# Side-chain preferences of a minibinder at the strand edge of a Pyrobaculum ring nuclease-like protein

A phenylalanine on an accessible β-strand, flanked by helices rich in leucine and arginine, marked the site examined here. The target was a CRISPR system ring nuclease SSO1393-like domain-containing protein from Pyrobaculum, possibly a single domain of it, and the binder was a miniprotein of 64 residues.

Target sequence: MTYLLAAAGLTILRKMGVDNPAGLVAARLDKYGDRCPQPSQVPELHAAEVLGGRLGARVGLELVATDTPESVAAARLILLCARVSGAAEPLGFYTVKRFAPGDYQGVAEFLRLAVERLRAAGGGYVSITSGFNLQVVYLALAGWLAGAKVIYVDEGGNLFEVPHVEICRLPHELGGAAAEGDQ

Starting binder sequence: MITQLTDYAIVIELDGDGEYEVEHVDEEDGYTYYVWLTKAQADLLIENKGNRDEVVKLIRKARR

The two are predicted to dock like this:
């Protein structure tokens, strides 16, 4: 099973008409399976489905979310809809503190955890198709540092593998989280 | 159905077809992980309810 890491965006909440995401943080999801949008309408699922089709293999999807009720609810629903549609095998997700619009103090932790997850999976893939711009930047960096393949999937289902970039050194602000793998 | 395993871990039954999710705060890094479980994994965690060390070990084994 091929590993894919992606950022959990909020598109699925709009597509499913979710008005109270906080109510879904720890709730059962059994009533939501019939409301799942098509995978092509949800960037995280679209990337996983296109990658799986390209590889002819099952894709295991893990998400990174911000620690807000909206992002947690979105991540839970993306994984439910991955299962319902068969677009990916839902693995789970994790949250990163202090890395959301207006507060970027958690950027080193975001990078460090992404590198750790990709290395634990033996490389695999990271998607830059979903998430906000800074998540995209640091997920690409995590992929290159971990030896994972960085992919982008456009709305038309065209998959582009971003060329590998060799990272020679990281700045001090990022070095503690990501540079650990250079020991 | 929600089952408290420890102060830092709960198991949530996602639907009636035996799909489960464990939500846990890993004390080593302080981050919250949400891991999807098979029924066998969930049953094993519930059997070890209250055994903090074993619950943490089983969750970390399930987390990829």
């Amino acid at each position: 099973m091929t590993y894919l890491l992606a950022a959990a965006g909020l598109t699925i909440l709009r597509k499913m008409g979710v008005d109270n995401p906080a109510g879904l943080v720890a709730a059962r999801l059994d009533k939501y399976g019939d409301r799942c949008p098509q995978p092509s309408q949800v960037p995280e699922l679209h990337a996983a489905e296109v990658l799986g089709g390209r590889l002819g293999a099952r894709v295991g999807l893990e998400l990174v979310a911000t620690d807000t009720p909206e992002s947690v609810a979105a991540a839970r629903l993306i994984l439910l809809c991955a299962r319902v549609s068969g677009a990916a095998e839902p693995l789970g997700f994790y949250t990163v503190k202090r890395f959301a619009p207006g507060d970027y103090q958690g950027v080193a932790e975001f990078l460090r955890l992404a590198v750790e997850r990709l290395r634990a999976a033996g490389g695999g893939y990271v998607s830059i198709t979903s998430g906000f711009n800074l998540q995209v930047v640091y997920l690409a960096l995590a992929g290159w540092l971990a030896g994972a393949k960085v992919i982008y999937v456009d709305e038309g289902g065209n998959l582009f593998e971003v060329p590998h970039v060799e990272i020679c050194r990281l700045p001090h602000e990022l070095g503690g989280a990501a540079a650990e793998g250079d020991q | 159905m929600i089952t408290q395993l420890t102060d830092y871990a709960i198991v949530i039954e996602l639907d009636g077809d035996g799909e489960y999710e464990v939500e846990h705060v890993d004390e080593e890094d302080g981050y919250t992980y949400y891991v999807w479980l098979t029924k066998a994994q969930a049953d094993l965690l519930i059997e070890n309810k209250g055994n903090r060390d074993e619950v943490v070990k089983l969750i970390r084994k399930a987390r990829r």

All structures and changes in binding described below were predicted by computation, and none was measured.

In the starting model, the binder's fourth strand paired with the target strand carrying that phenylalanine, Phe93. Binder residues Thr32, Tyr34 and Trp36 formed backbone hydrogen bonds with target residues Thr95, Phe93 and Leu91, respectively. The binder loop containing Leu14 met the target loop at Leu29 and Asp30, and binder Glu21 formed a salt bridge with target Arg76. Each design was made from the best design so far and compared with it.

## 1. W36F

The W36F mutation, on the binder's fourth strand, was disfavored by the calculation. Trp36 had rested against target Leu79, Leu80 and Pro90, whereas the phenylalanine variant could not be placed with confidence, leaving no new contacts to compare. The smaller ring may have covered this hydrophobic patch less well. The starting design was retained.

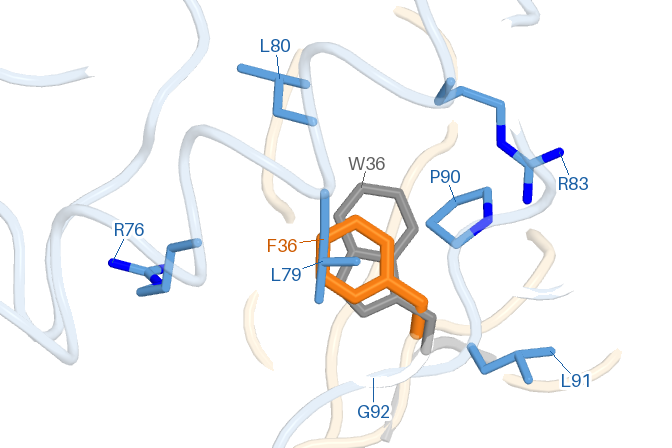
W36F beside target Leu79, Leu80, Pro90 and Leu91, with the old side chain in gray, the new one in orange and target residues in blue. The close-ups each come from a single predicted structure, whose polar contacts are dashed; the description keeps to bonds found in a majority of the models.

## 2. Y31A

The calculation strongly favored Y31A, on the same strand. Tyr31 had contacted target Val96, Glu109 and Leu113 and hydrogen-bonded to Glu109; alanine touched only Leu113. Nearby, binder Asp29 gained a backbone hydrogen bond to target Arg112 and contact with Leu113, although it also approached the like-charged Glu116. Binder Tyr34 lost contact with target Val72. The tyrosine had plausibly crowded the target helix, at a cost that its hydrogen bond did not repay. Y31A was carried forward.

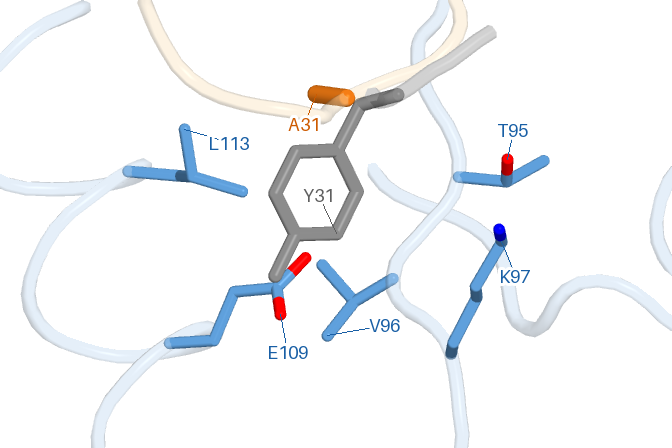
Y31A with target Val96, Glu109 and Leu113.

## 3. A31T

A31T was neither favored nor disfavored. Threonine kept the contact with target Leu113 and added Tyr94, while binder Tyr34 and Trp36 reached target Val72 and Arg83, respectively. In exchange, binder Asp29 lost its hold on target Arg112 and Leu113, and binder Tyr33 parted from target Arg117. A small branched side chain apparently fitted, with gains and losses in balance. Ala31 remained.

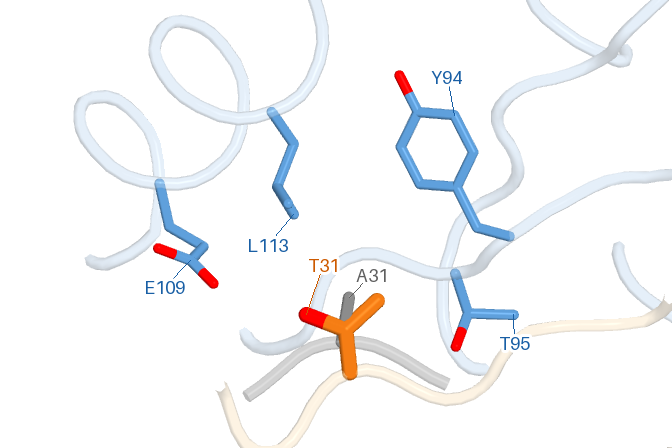
A31T with target Tyr94, Glu109 and Leu113.

## 4. D15T

In the loop after the binder's second strand, D15T was favored by the calculation. Asp15 had lain against target Asp30, whereas threonine only grazed target Arg28, Asp30 and Leu80. Binder Gly16 gained a backbone hydrogen bond to Asp30, although binder Glu13 lost its salt bridge with target Arg28 and binder Trp36 its contact with target Leu29. Removing one of two neighboring carboxylates probably relieved repulsion. This became the best design so far.

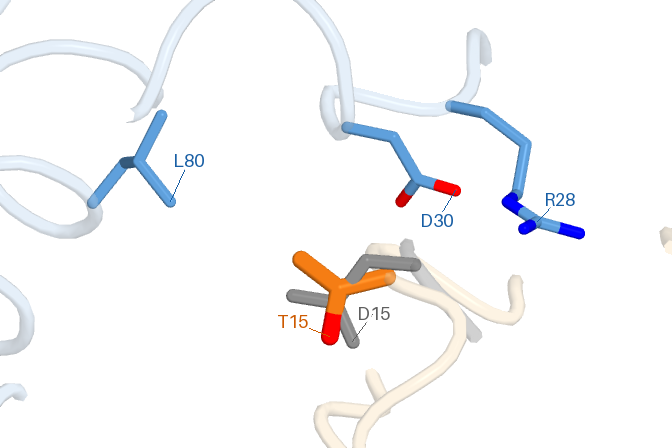
D15T with target Arg28, Asp30 and Leu80.

## 5. A31M

The design carrying A31M was strongly disfavored. Methionine extended past target Leu113 to Glu109, and binder Asp29 lost contact with Leu113. That loss had also accompanied the harmless threonine, so side-chain length was the likelier cause: like tyrosine, methionine reached toward Glu109, where there seemed to be little room. Alanine was kept.

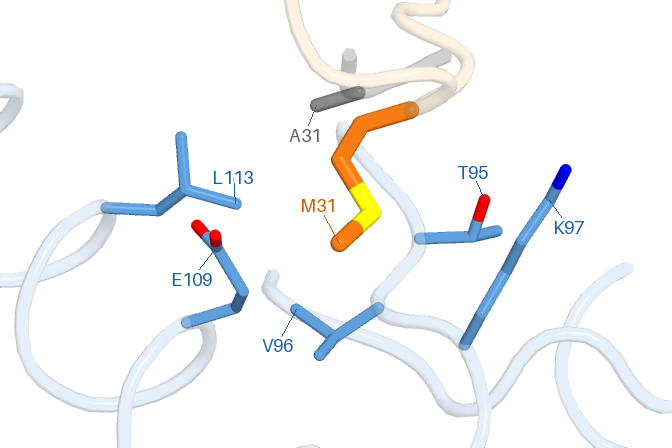
A31M with target Val96, Glu109 and Leu113.

## 6. G16W

The calculation was indifferent to the loop mutation G16W. Tryptophan preserved the backbone hydrogen bond to target Asp30 and also leaned against that residue, while binder Trp36 gained contact with target Gly92. An indole beside a charged loop residue presumably found little hydrophobic surface to bury. The mutation was not adopted.

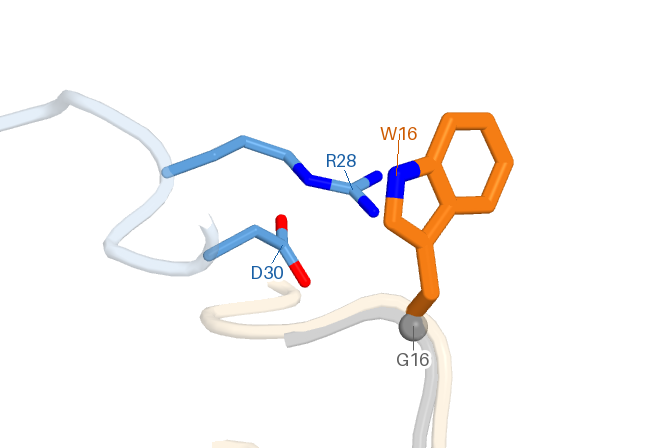
G16W with target Arg28 and Asp30.

## 7. E19D

Shortening an acidic loop residue through E19D was favored by the calculation. Both glutamate and aspartate formed a salt bridge with target Arg83, so the contacts did not explain the difference. One possibility was that aspartate, with fewer rotatable bonds, gave up less freedom in making the same ion pair. E19D joined Y31A and D15T.

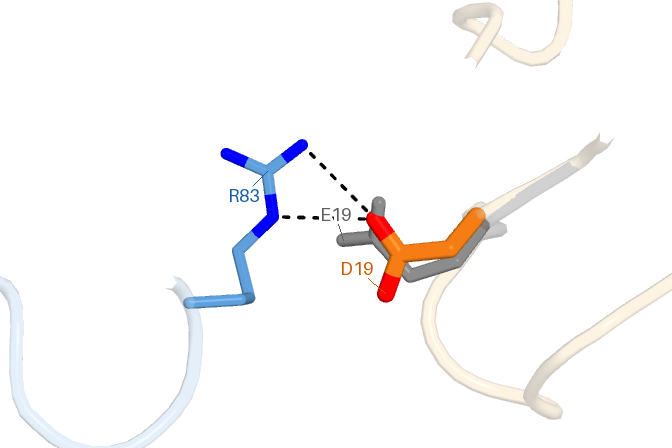
E19D with target Arg83.

## 8. Y8K and D17K

Two loop mutations, Y8K and D17K, were introduced together, and the pair was favored. Neither position held a persistent contact with the target before or after, and the only change at the interface was that binder Tyr33 lost contact with target Arg117. Reducing the acidic binder's net negative charge might have helped, but the contacts offered no explanation, and neither mutation could be credited alone. Both were carried forward.

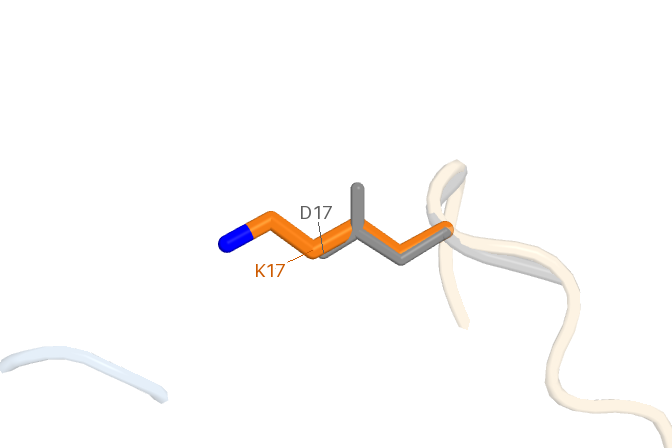
D17K, with no target residue near enough to be drawn.

## 9. W36F

Made again in this later background, W36F was disfavored by the calculation. Phenylalanine preserved the backbone hydrogen bond with target Leu91 and still touched Leu79 and Pro90, but it lacked the tryptophan's packing against Leu80 and Leu91. Elsewhere, binder Tyr33 regained target Arg117 and binder Glu13 lost target Arg28. Since the strand pairing survived, the broader hydrophobic face of the indole was probably what mattered. Trp36 stayed.

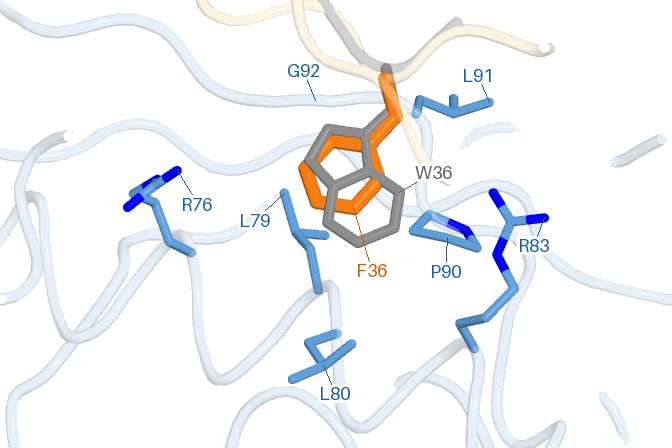
W36F with target Leu79, Leu80, Pro90 and Leu91.

## 10. R63L

R63L, in the binder's second helix, made no appreciable difference to the calculation. Leucine retained both the packing and the backbone hydrogen bond with target Arg117 while removing a close approach of positive charges, and binder Trp36 gained contact with target Gly92. The repulsion between the arginines had perhaps been weak, as is common where solvent screens charges. Arg63 was left in place.

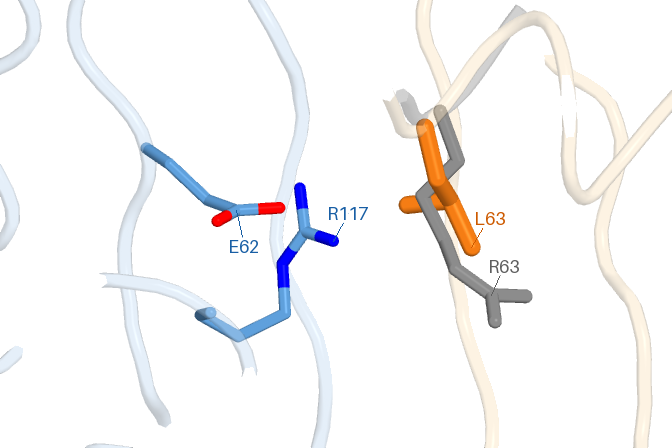
R63L with target Glu62 and Arg117.

## 11. A31V

The calculation showed no preference between A31V and the best design so far. Valine touched target Tyr94 as well as Leu113, and binder Asp29 lost its interactions with target Arg112 and Leu113. The resemblance to threonine, which is similar in shape but polar, suggested that compactness counted for more than polarity here. Ala31 was again retained.

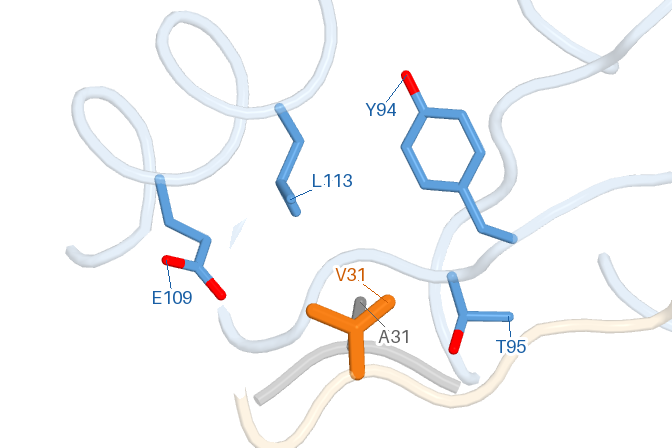
A31V with target Tyr94, Glu109 and Leu113.

## 12. Y33H

On the binder's fourth strand, Y33H proved neutral. Histidine lay against target Tyr94 just as tyrosine had, and no other contact changed. A smaller aromatic ring seemed sufficient for this neighbor across the paired strands, but it offered no advantage and was not kept.

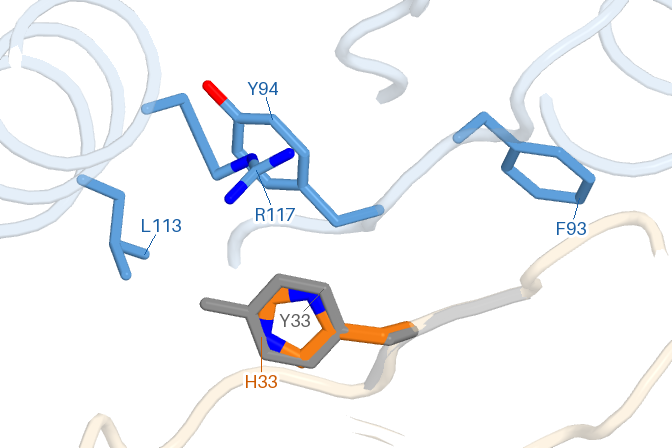
Y33H with target Phe93, Tyr94, Leu113 and Arg117.

## 13. A31K and K49P

The combination of A31K and K49P was strongly disfavored by the calculation. Lys31 contacted target Leu113 and Glu109 and formed a salt bridge with the latter. Meanwhile, binder Asp29 lost target Arg112 and Leu113, and binder Trp36 lost its packing against target Leu91. Binder position 49, in a loop, had no lasting target contact as either lysine or proline.

Crowding by another long residue at position 31 would agree with the tyrosine and methionine results. However, proline might also have strained the binder's fold, and the two effects could not be separated. Both mutations were discarded.

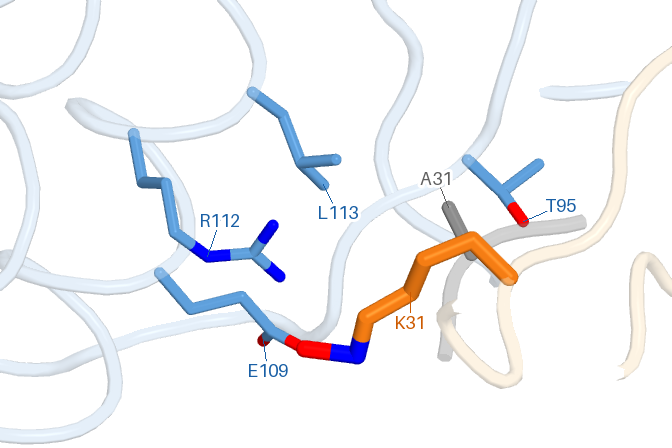
A31K with target Glu109, Arg112 and Leu113.

## 14. I2L

I2L, on the binder's first strand, was neither favored nor disfavored. Isoleucine had touched target Ala26, whereas leucine made no consistent contact, which implied that this small interaction contributed little. The best design so far was unchanged.

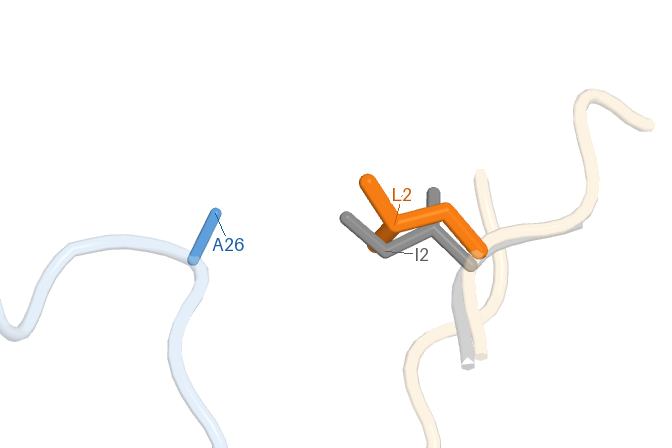
I2L with target Ala26.

## 15. D29Q

With the loop mutation D29Q, the calculated outcome stayed essentially level. Glutamine kept the backbone hydrogen bond to target Arg112 and removed the negative charge near Glu116, but gave up contact with Leu113. Binder Trp36 also gained target Gly92. These effects may have been small or may have offset one another, and Asp29 was retained.

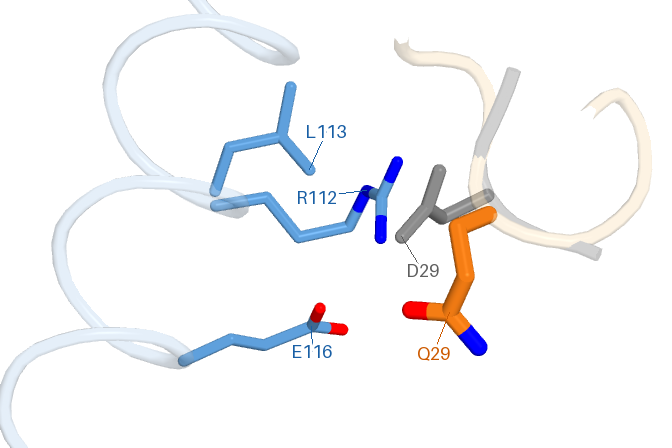
D29Q with target Arg112, Leu113 and Glu116.

## The final design and the preferences of the site

The best design overall was design 8, which carried Y8K, D15T, D17K, E19D and Y31A. The calculation strongly favored it over the start, and its interface was predicted with confidence.

Final binder sequence: MITQLTDKAIVIELTGKGDYEVEHVDEEDGATYYVWLTKAQADLLIENKGNRDEVVKLIRKARR

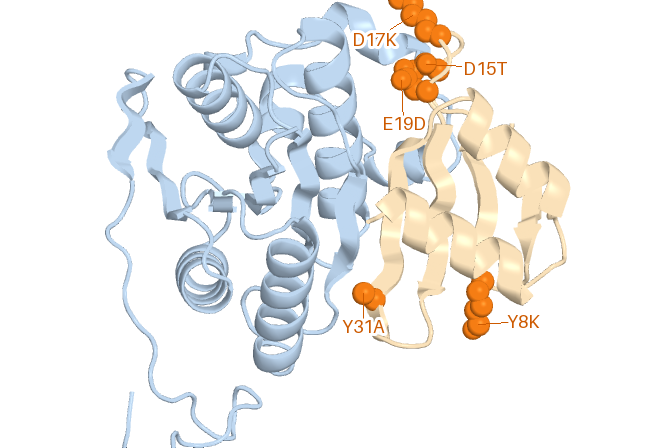
The whole final complex, with the target in pale blue, the binder in pale orange and the side chains that differ from the start as orange spheres.

The predictions favored a binder whose fourth strand paired with target Thr95, Phe93 and Leu91 through the backbone at positions 32, 34 and 36. Along that strand, position 36 called for tryptophan over phenylalanine, apparently to cover target Leu79, Leu80, Pro90 and Leu91. Position 31 called for a compact residue beside target Leu113, with alanine, threonine and valine about equal, and position 33 accepted tyrosine or histidine against target Tyr94.

Around this core, the favored design paired binder Asp19 and Glu21 with target Arg83 and Arg76, the shorter acid being preferred at position 19. It also placed neutral threonine at position 15, between the backbone hydrogen bonds from binder Leu14 and Gly16 to target Leu29 and Asp30. Lysines at binder positions 8 and 17 were favored as a pair for unclear reasons, while the mutations tried at positions 2, 16, 29 and 63 mattered little. The predictions argued against a smaller ring at binder position 36, an acid at position 15, and a long or bulky side chain at position 31, even one able to hydrogen-bond to target Glu109.